Editing a minibinder against a Rotaria F-box protein

The target is an F-box domain-containing protein from Rotaria.

Target sequence: MITRMERLPNEILLYIFSYLEWFDMLISFWSLNIRFNFLVCSTLSKTGGNLSNSGILIKQGLSYNKYRSILFPLILNSSSLSSSIKRIHFDETNSIASDLCYEWLFNDKKILHFSNLKSLIITGCGSIEPIIQCLSYLIEHQLDELTLTFDWRVFTIFFDEEKQVSMVSDIGNQSFI

Starting binder: NSPPRVLYSAEREDENGNKKVVSTLTYKDGKIFPEITITLSGKNMKDAFEELMKVLKEEPEELLEIIKEILQ

Predicted complex (target, then binder):
Amino acid sequence: MITRMERLPNEILLYIFSYLEWFDMLISFWSLNIRFNFLVCSTLSKTGGNLSNSGILIKQGLSYNKYRSILFPLILNSSSLSSSIKRIHFDETNSIASDLCYEWLFNDKKILHFSNLKSLIITGCGSIEPIIQCLSYLIEHQLDELTLTFDWRVFTIFFDEEKQVSMVSDIGNQSFI
Amino acid sequence: NSPPRVLYSAEREDENGNKKVVSTLTYKDGKIFPEITITLSGKNMKDAFEELMKVLKEEPEELLEIIKEILQ
């Protein structure tokens, strides 16, 4: 299989890569040869197009150990990989992504190894306080874009129960809680 | 678990394009949830971030007003 794929033109390999998630592409093709490494980096660094492999998306479907023990060591030990990643998305509706976001932005600050990071997306943001300093640093020095989505827990923290009931009545025809 | 369903969505952007706010009402599991997505970009991104953090910590009523304005 791999020998047969090595005979394909770059355009065909890139077309095949466009059907893969970023983690499947890394696991399958990284470190096979210099040509494949180049094409992997080219795919990761794309802007626009397929969002599932034009950067890193931390979502449901992979174990915590797979991220920490396999994928992140691959990325962080290769300057060509880490410099190719321009976008990272933490989908914190998944508890694994929440733990990794906290680890990368507060505990270990591993996010700083991505020297060309331009866009950071945190979906389902539950607690911003621990990561404010790292976010402020990234905004000042690297980021072109920061996207934050606040979930219902953020509303609960900032508003008491009576204000939440009043807000629900003002917004529409159904209650929240 | 069925996927969330967006019932309403409205967008507001500041005059310079440095802050884009999307407010949604999302239906999931028999309940409606307000969600706020804020995208910061552009030259004044740091100032916009500091203003957002101040609002989240000190004046949450401004956030409620933004939600009401967008959803009306």

All structures and binding changes here are computed predictions, not measurements.

The first variant is F33L, at a binder loop residue that rests against the target's W152. Its predicted affinity is far lower than the starting design's. Leucine finds no steady partner, and the binder shifts, drawing its P34 and I36 from the target's F155 toward W152. Perhaps a branched side chain fits this loop poorly.

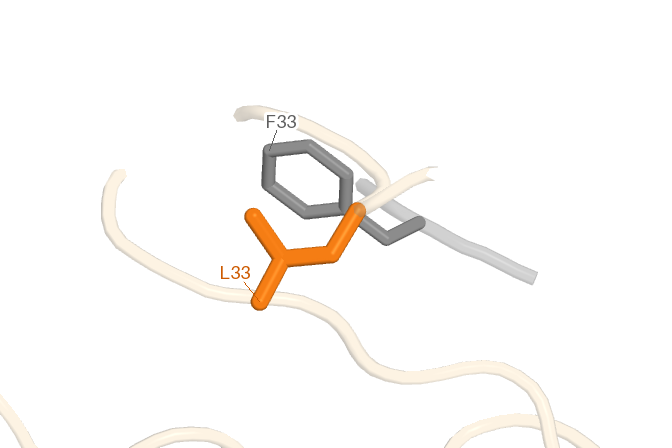
F33L, with the old side chain gray and the new one orange; target residues, blue in these close-ups, are too distant to appear. The close-ups each come from a single predicted structure, whose polar contacts are dashed; the discussion ignores those that don't recur across predictions.

Next is F33G/T39H/K57Y. Besides F33 on the target's W152, this replaces T39, a third-strand residue touching the target's E145 and T147, and K57, a first-helix residue salt-bridged to the target's E129. Modelled binding improves, and this becomes the working design. H39 keeps threonine's partners, while Y57 lies against the target's F159 and V168 in a shifted pose. G33 makes no steady contact, so losing the ring at 33 is not necessarily costly. Tyrosine plausibly suits its hydrophobic surroundings, but the edits share the credit.

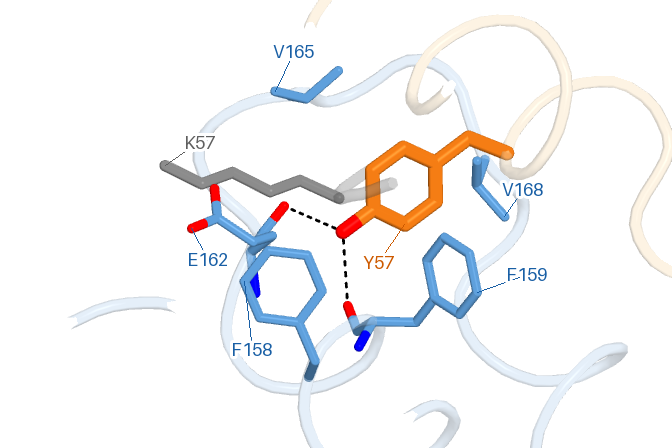
K57Y with the target's F158, F159, E162 and V168.

In T37S/H39T/M45R, two edits fall on the third strand, where T37 and H39 hydrogen-bond to the target's T149 and T147. The third replaces M45, a first-helix residue nestled against the target's I139 and L143 through E145. Predicted binding is greatly impaired. Both hydrogen bonds survive, and R45 bonds to the target's backbone at I139 and L143, but the binder moves and its G42 loses a backbone bond to the target's D144. A charge in this partly hydrophobic site is one suspect among the three edits.

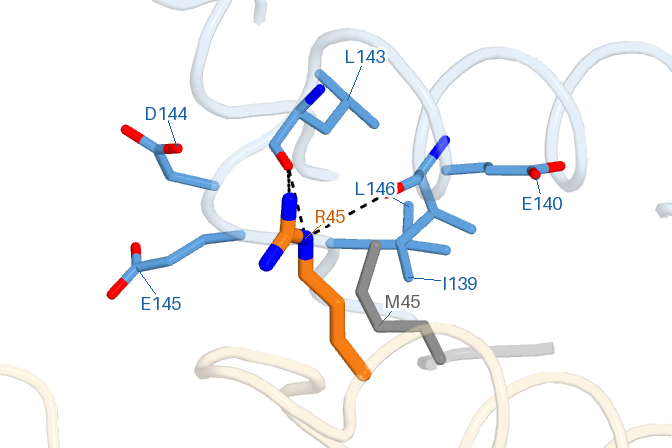
M45R with the target's I139, L143, D144 and E145.

I66K changes a second-helix residue with no steady target contact. Its computed effect is about nil, so it is not kept. Lysine also stays clear of the target and, although the pose shifts, the position seems to tolerate a charge.

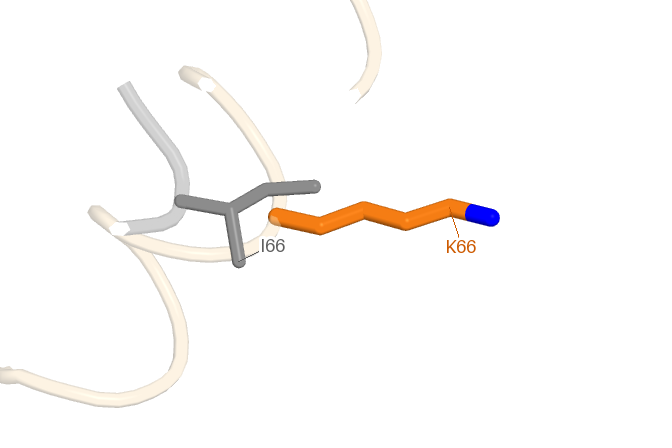
I66K, with no target residue near enough to show.

A10V enlarges a first-strand residue that has no lasting hold on the target. In the working design, it is predicted to be unfavorable to binding. Valine makes no steady contact either, and the interface offers no explanation.

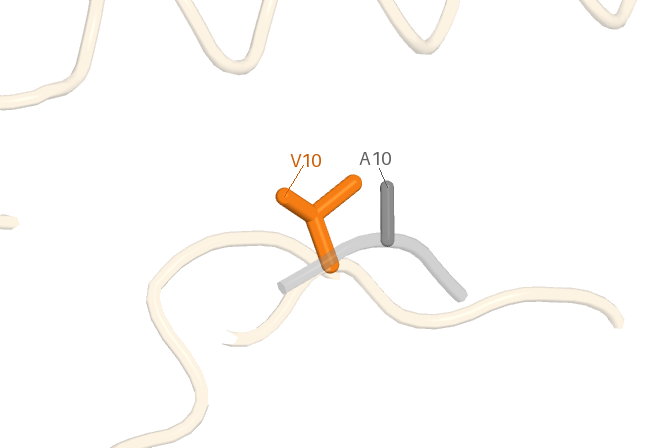
A10V, with no target residue in range.

L25W replaces a second-strand leucine that leans on the target's F155. The variant's predicted affinity is higher, and it becomes the working design. Tryptophan keeps the same partner, probably offering it a broader aromatic face. The first helix also gains contacts, with the binder's F49 reaching the target's I139, and its L52 and L56 reaching the target's I132.

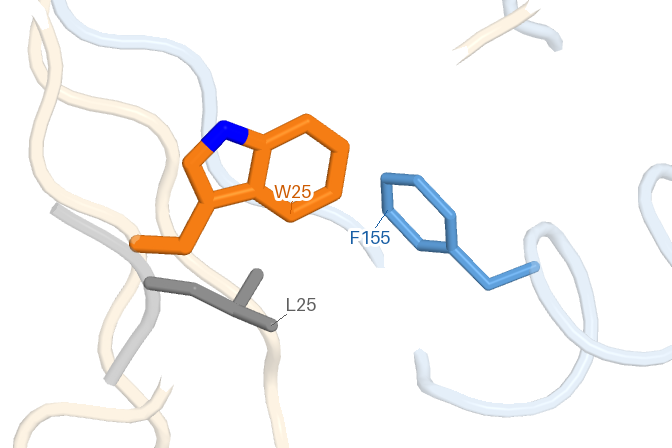
L25W with the target's F155.

L63V shortens a second-helix residue that currently has no consistent target partner. The prediction is roughly equivalent, and the working design stands. Valine has no partner either. The binder's I38 and L52 lose contact with the target's F150 and I132, respectively, apparently at little cost.

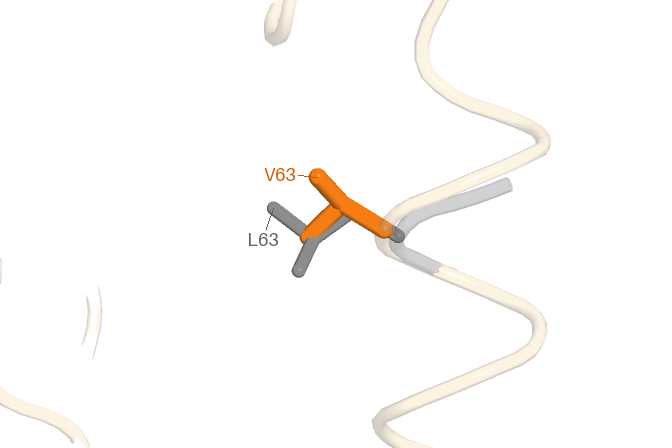
L63V, with no target residue close enough to draw.

K31Q removes the charge from a binder loop residue with no steady target contact. It appears to leave modelled binding essentially unaffected and is not carried forward. Glutamine is no more engaged than lysine, suggesting that this charge matters little.

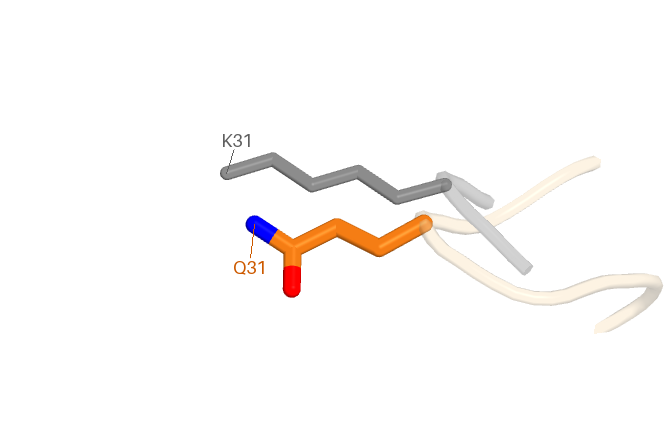
K31Q, with no target residue nearby.

T24I alters the second-strand neighbor of the binder's W25, a threonine without a regular target partner. Its computed effect is strongly unfavorable. Isoleucine makes no steady contact itself, but W25 comes off the target's F155, and the binder's L52 and L56 leave the target's I132. The damage may be indirect, through how the binder's sheet presents the tryptophan.

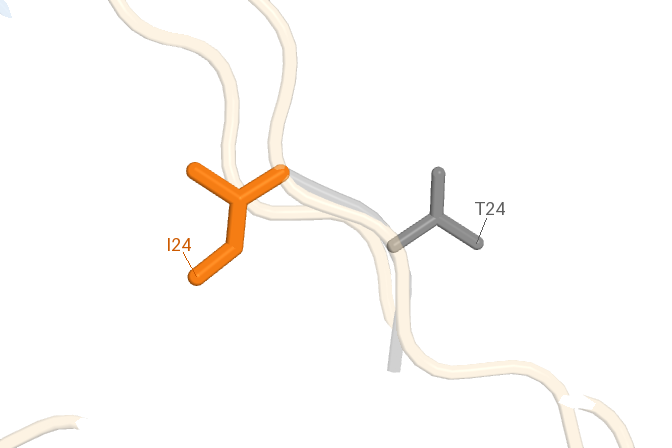
T24I, with no target residue within reach.

T37V removes the third-strand hydroxyl that hydrogen-bonds to the target's T149. It seems inconsequential for predicted binding, and threonine stays. Valine, nearly the same shape, rests against T149 instead, so the hydrogen bond looks dispensable when the shape is preserved.

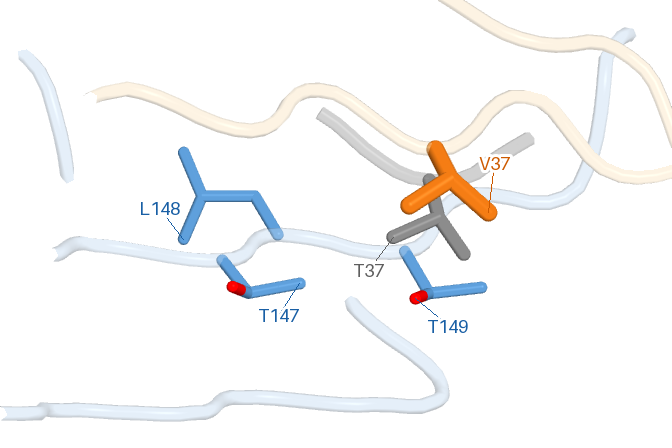
T37V with the target's T147, L148 and T149.

Y57K restores the original lysine where tyrosine now lies against the target's F158 and E162. Predicted affinity falls far below the working design's. Lysine only grazes E162 and does not recover its salt bridge to the target's E129, while the binder's L52 and L56 lose the target's I132. This reversal isolates tyrosine's value in the present design, probably as a broad surface that helps seat the helix.

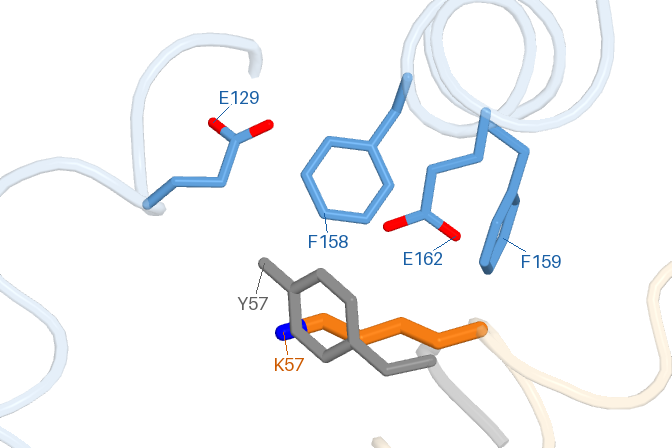
Y57K with the target's E129, F158, F159 and E162.

L40K/S41R/Y57H changes that tyrosine along with two third-strand residues. L40 meets the target's L146 through both backbone and side chain, and S41 just brushes the target's D144 and E145. The prediction is far worse, with no reliable placement of the binder from which to read contacts. Putting a charge against L146 and shrinking the ring at 57 could both contribute.

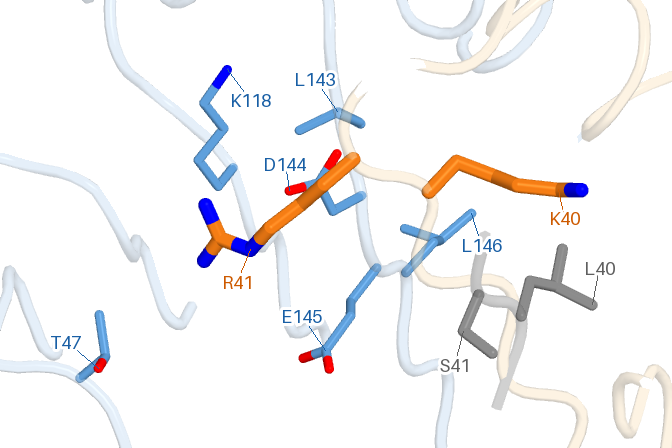
L40K/S41R with the target's L143, D144, E145 and L146.

G33Y/L52V/E65K replaces the loop glycine that skims the target's W152, a first-helix leucine on the target's I132, and a second-helix glutamate with no steady contact. Modelled binding is badly impaired. Y33 does meet W152, but V52 loses I132 and K65 finds no partner. The pose shifts, separating the binder's W25 and I38 from the target's F155. The new ring may displace the binder, though no edit can be singled out.

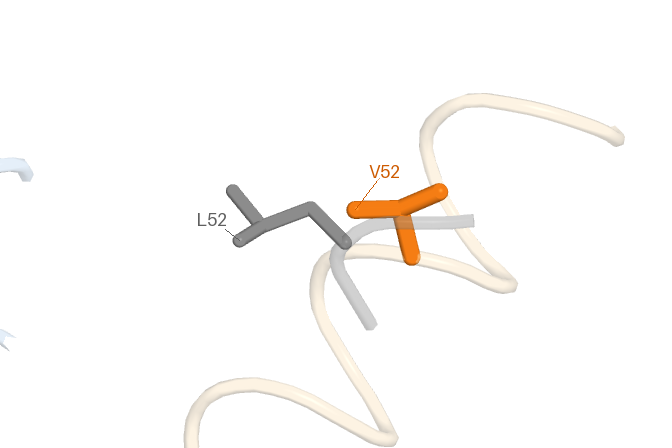
L52V, with no target residue near enough to appear.

T37L again replaces the threonine bonded to the target's T149. Its computed effect is unfavorable. Leucine touches the target's T147 instead, and the neighboring binder residue I38 loses the target's F155. Since valine is tolerated, the likely problem is leucine's greater length or its lack of the beta branching that favors strands.

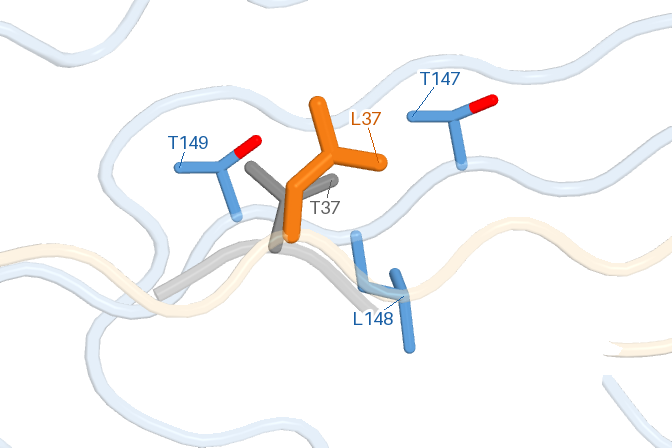
T37L with the target's T147, L148 and T149.

I32Q/H39M/M45F changes the binder's loop contact with the target's R153, its histidine on the target's E145 and T147, and its methionine against the target's I139, L143 and D144. The combination is predicted to be very unfavorable, and it yields no trustworthy pose. Methionine at 39 would give up histidine's hydrogen bond, and a rigid ring at 45 may fit poorly, but the causes cannot be separated.

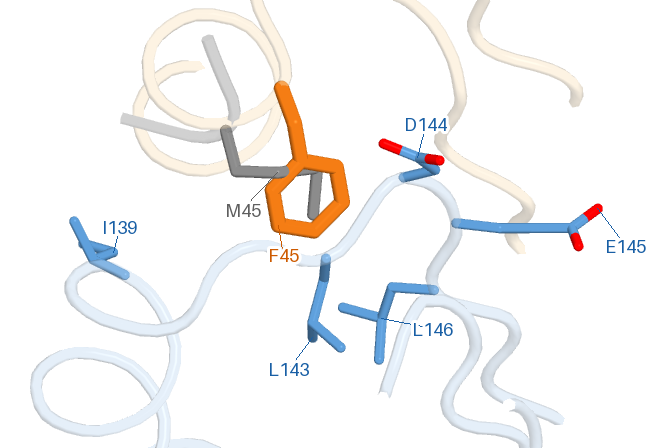
M45F with the target's I139, L143, D144 and L146.

In I38L/L40I/L56N, the third strand's I38 touches the target's F150 and F155, L40 touches the target's L146, and the first helix's L56 touches the target's I128, I132 and F158. Predicted affinity is far lower, and the binder's position is too uncertain to assign contacts. A polar asparagine in that hydrophobic patch is a likely liability, although altered branching on the strand may also matter.

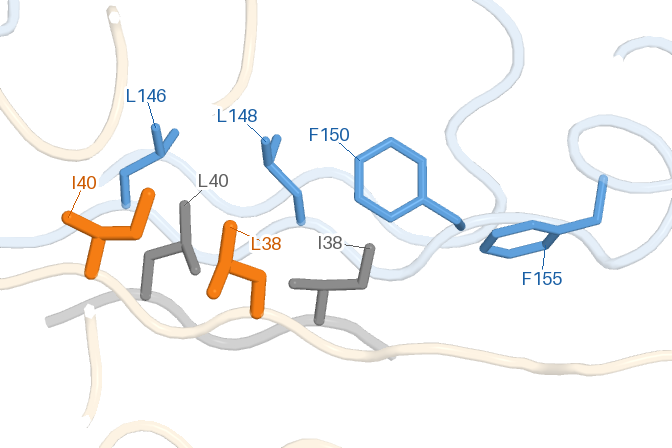
I38L/L40I with the target's L146, L148, F150 and F155.

The best design overall carries L25W/F33G/T39H/K57Y. It has a confidently modelled interface and is predicted to bind far better than the start.

Final binder: NSPPRVLYSAEREDENGNKKVVSTWTYKDGKIGPEITIHLSGKNMKDAFEELMKVLYEEPEELLEIIKEILQ

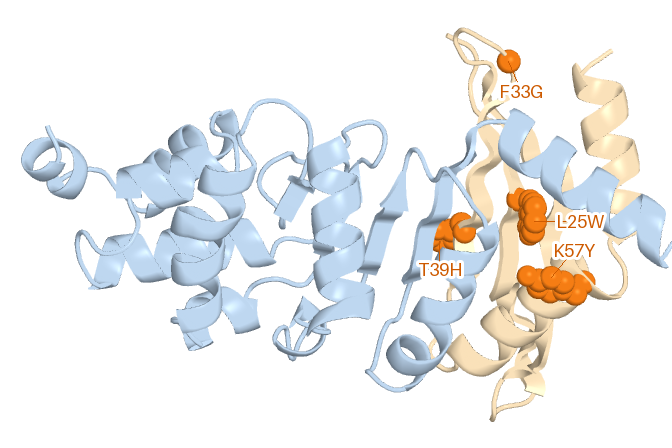
The final complex, with the target pale blue, the binder pale orange and the side chains changed from the start as orange spheres.

The predictions favor a binder that pairs with the target's strand, with its P34, I36, I38, L40 and G42 making backbone bonds to the target's W152, F150, L148, L146 and D144, respectively. Along that strand, they favor threonine or valine at 37 over leucine. The best design has a hydrogen-bonding histidine at 39 and glycine at 33, though neither is tested alone.

Beside the strand, the favored surface is hydrophobic. The binder's M45, F49, L52, M53 and L56 cover the target's patch around I132 and I139, and its P60 and L64 cover the target's F159. The clearest preferences are aromatic, with tryptophan at binder position 25 against the target's F155 and tyrosine at 57 against the target's F158 and E162.

The predictions argue against lysine at 57 and, less certainly because those edits come in groups, against charged or polar residues at 40, 45 and 56. Away from the target, binder positions 31, 63 and 66 tolerate the substitutions tried, but valine at 10 and isoleucine at 24 are disfavored, so a position without target contacts is not automatically free to change.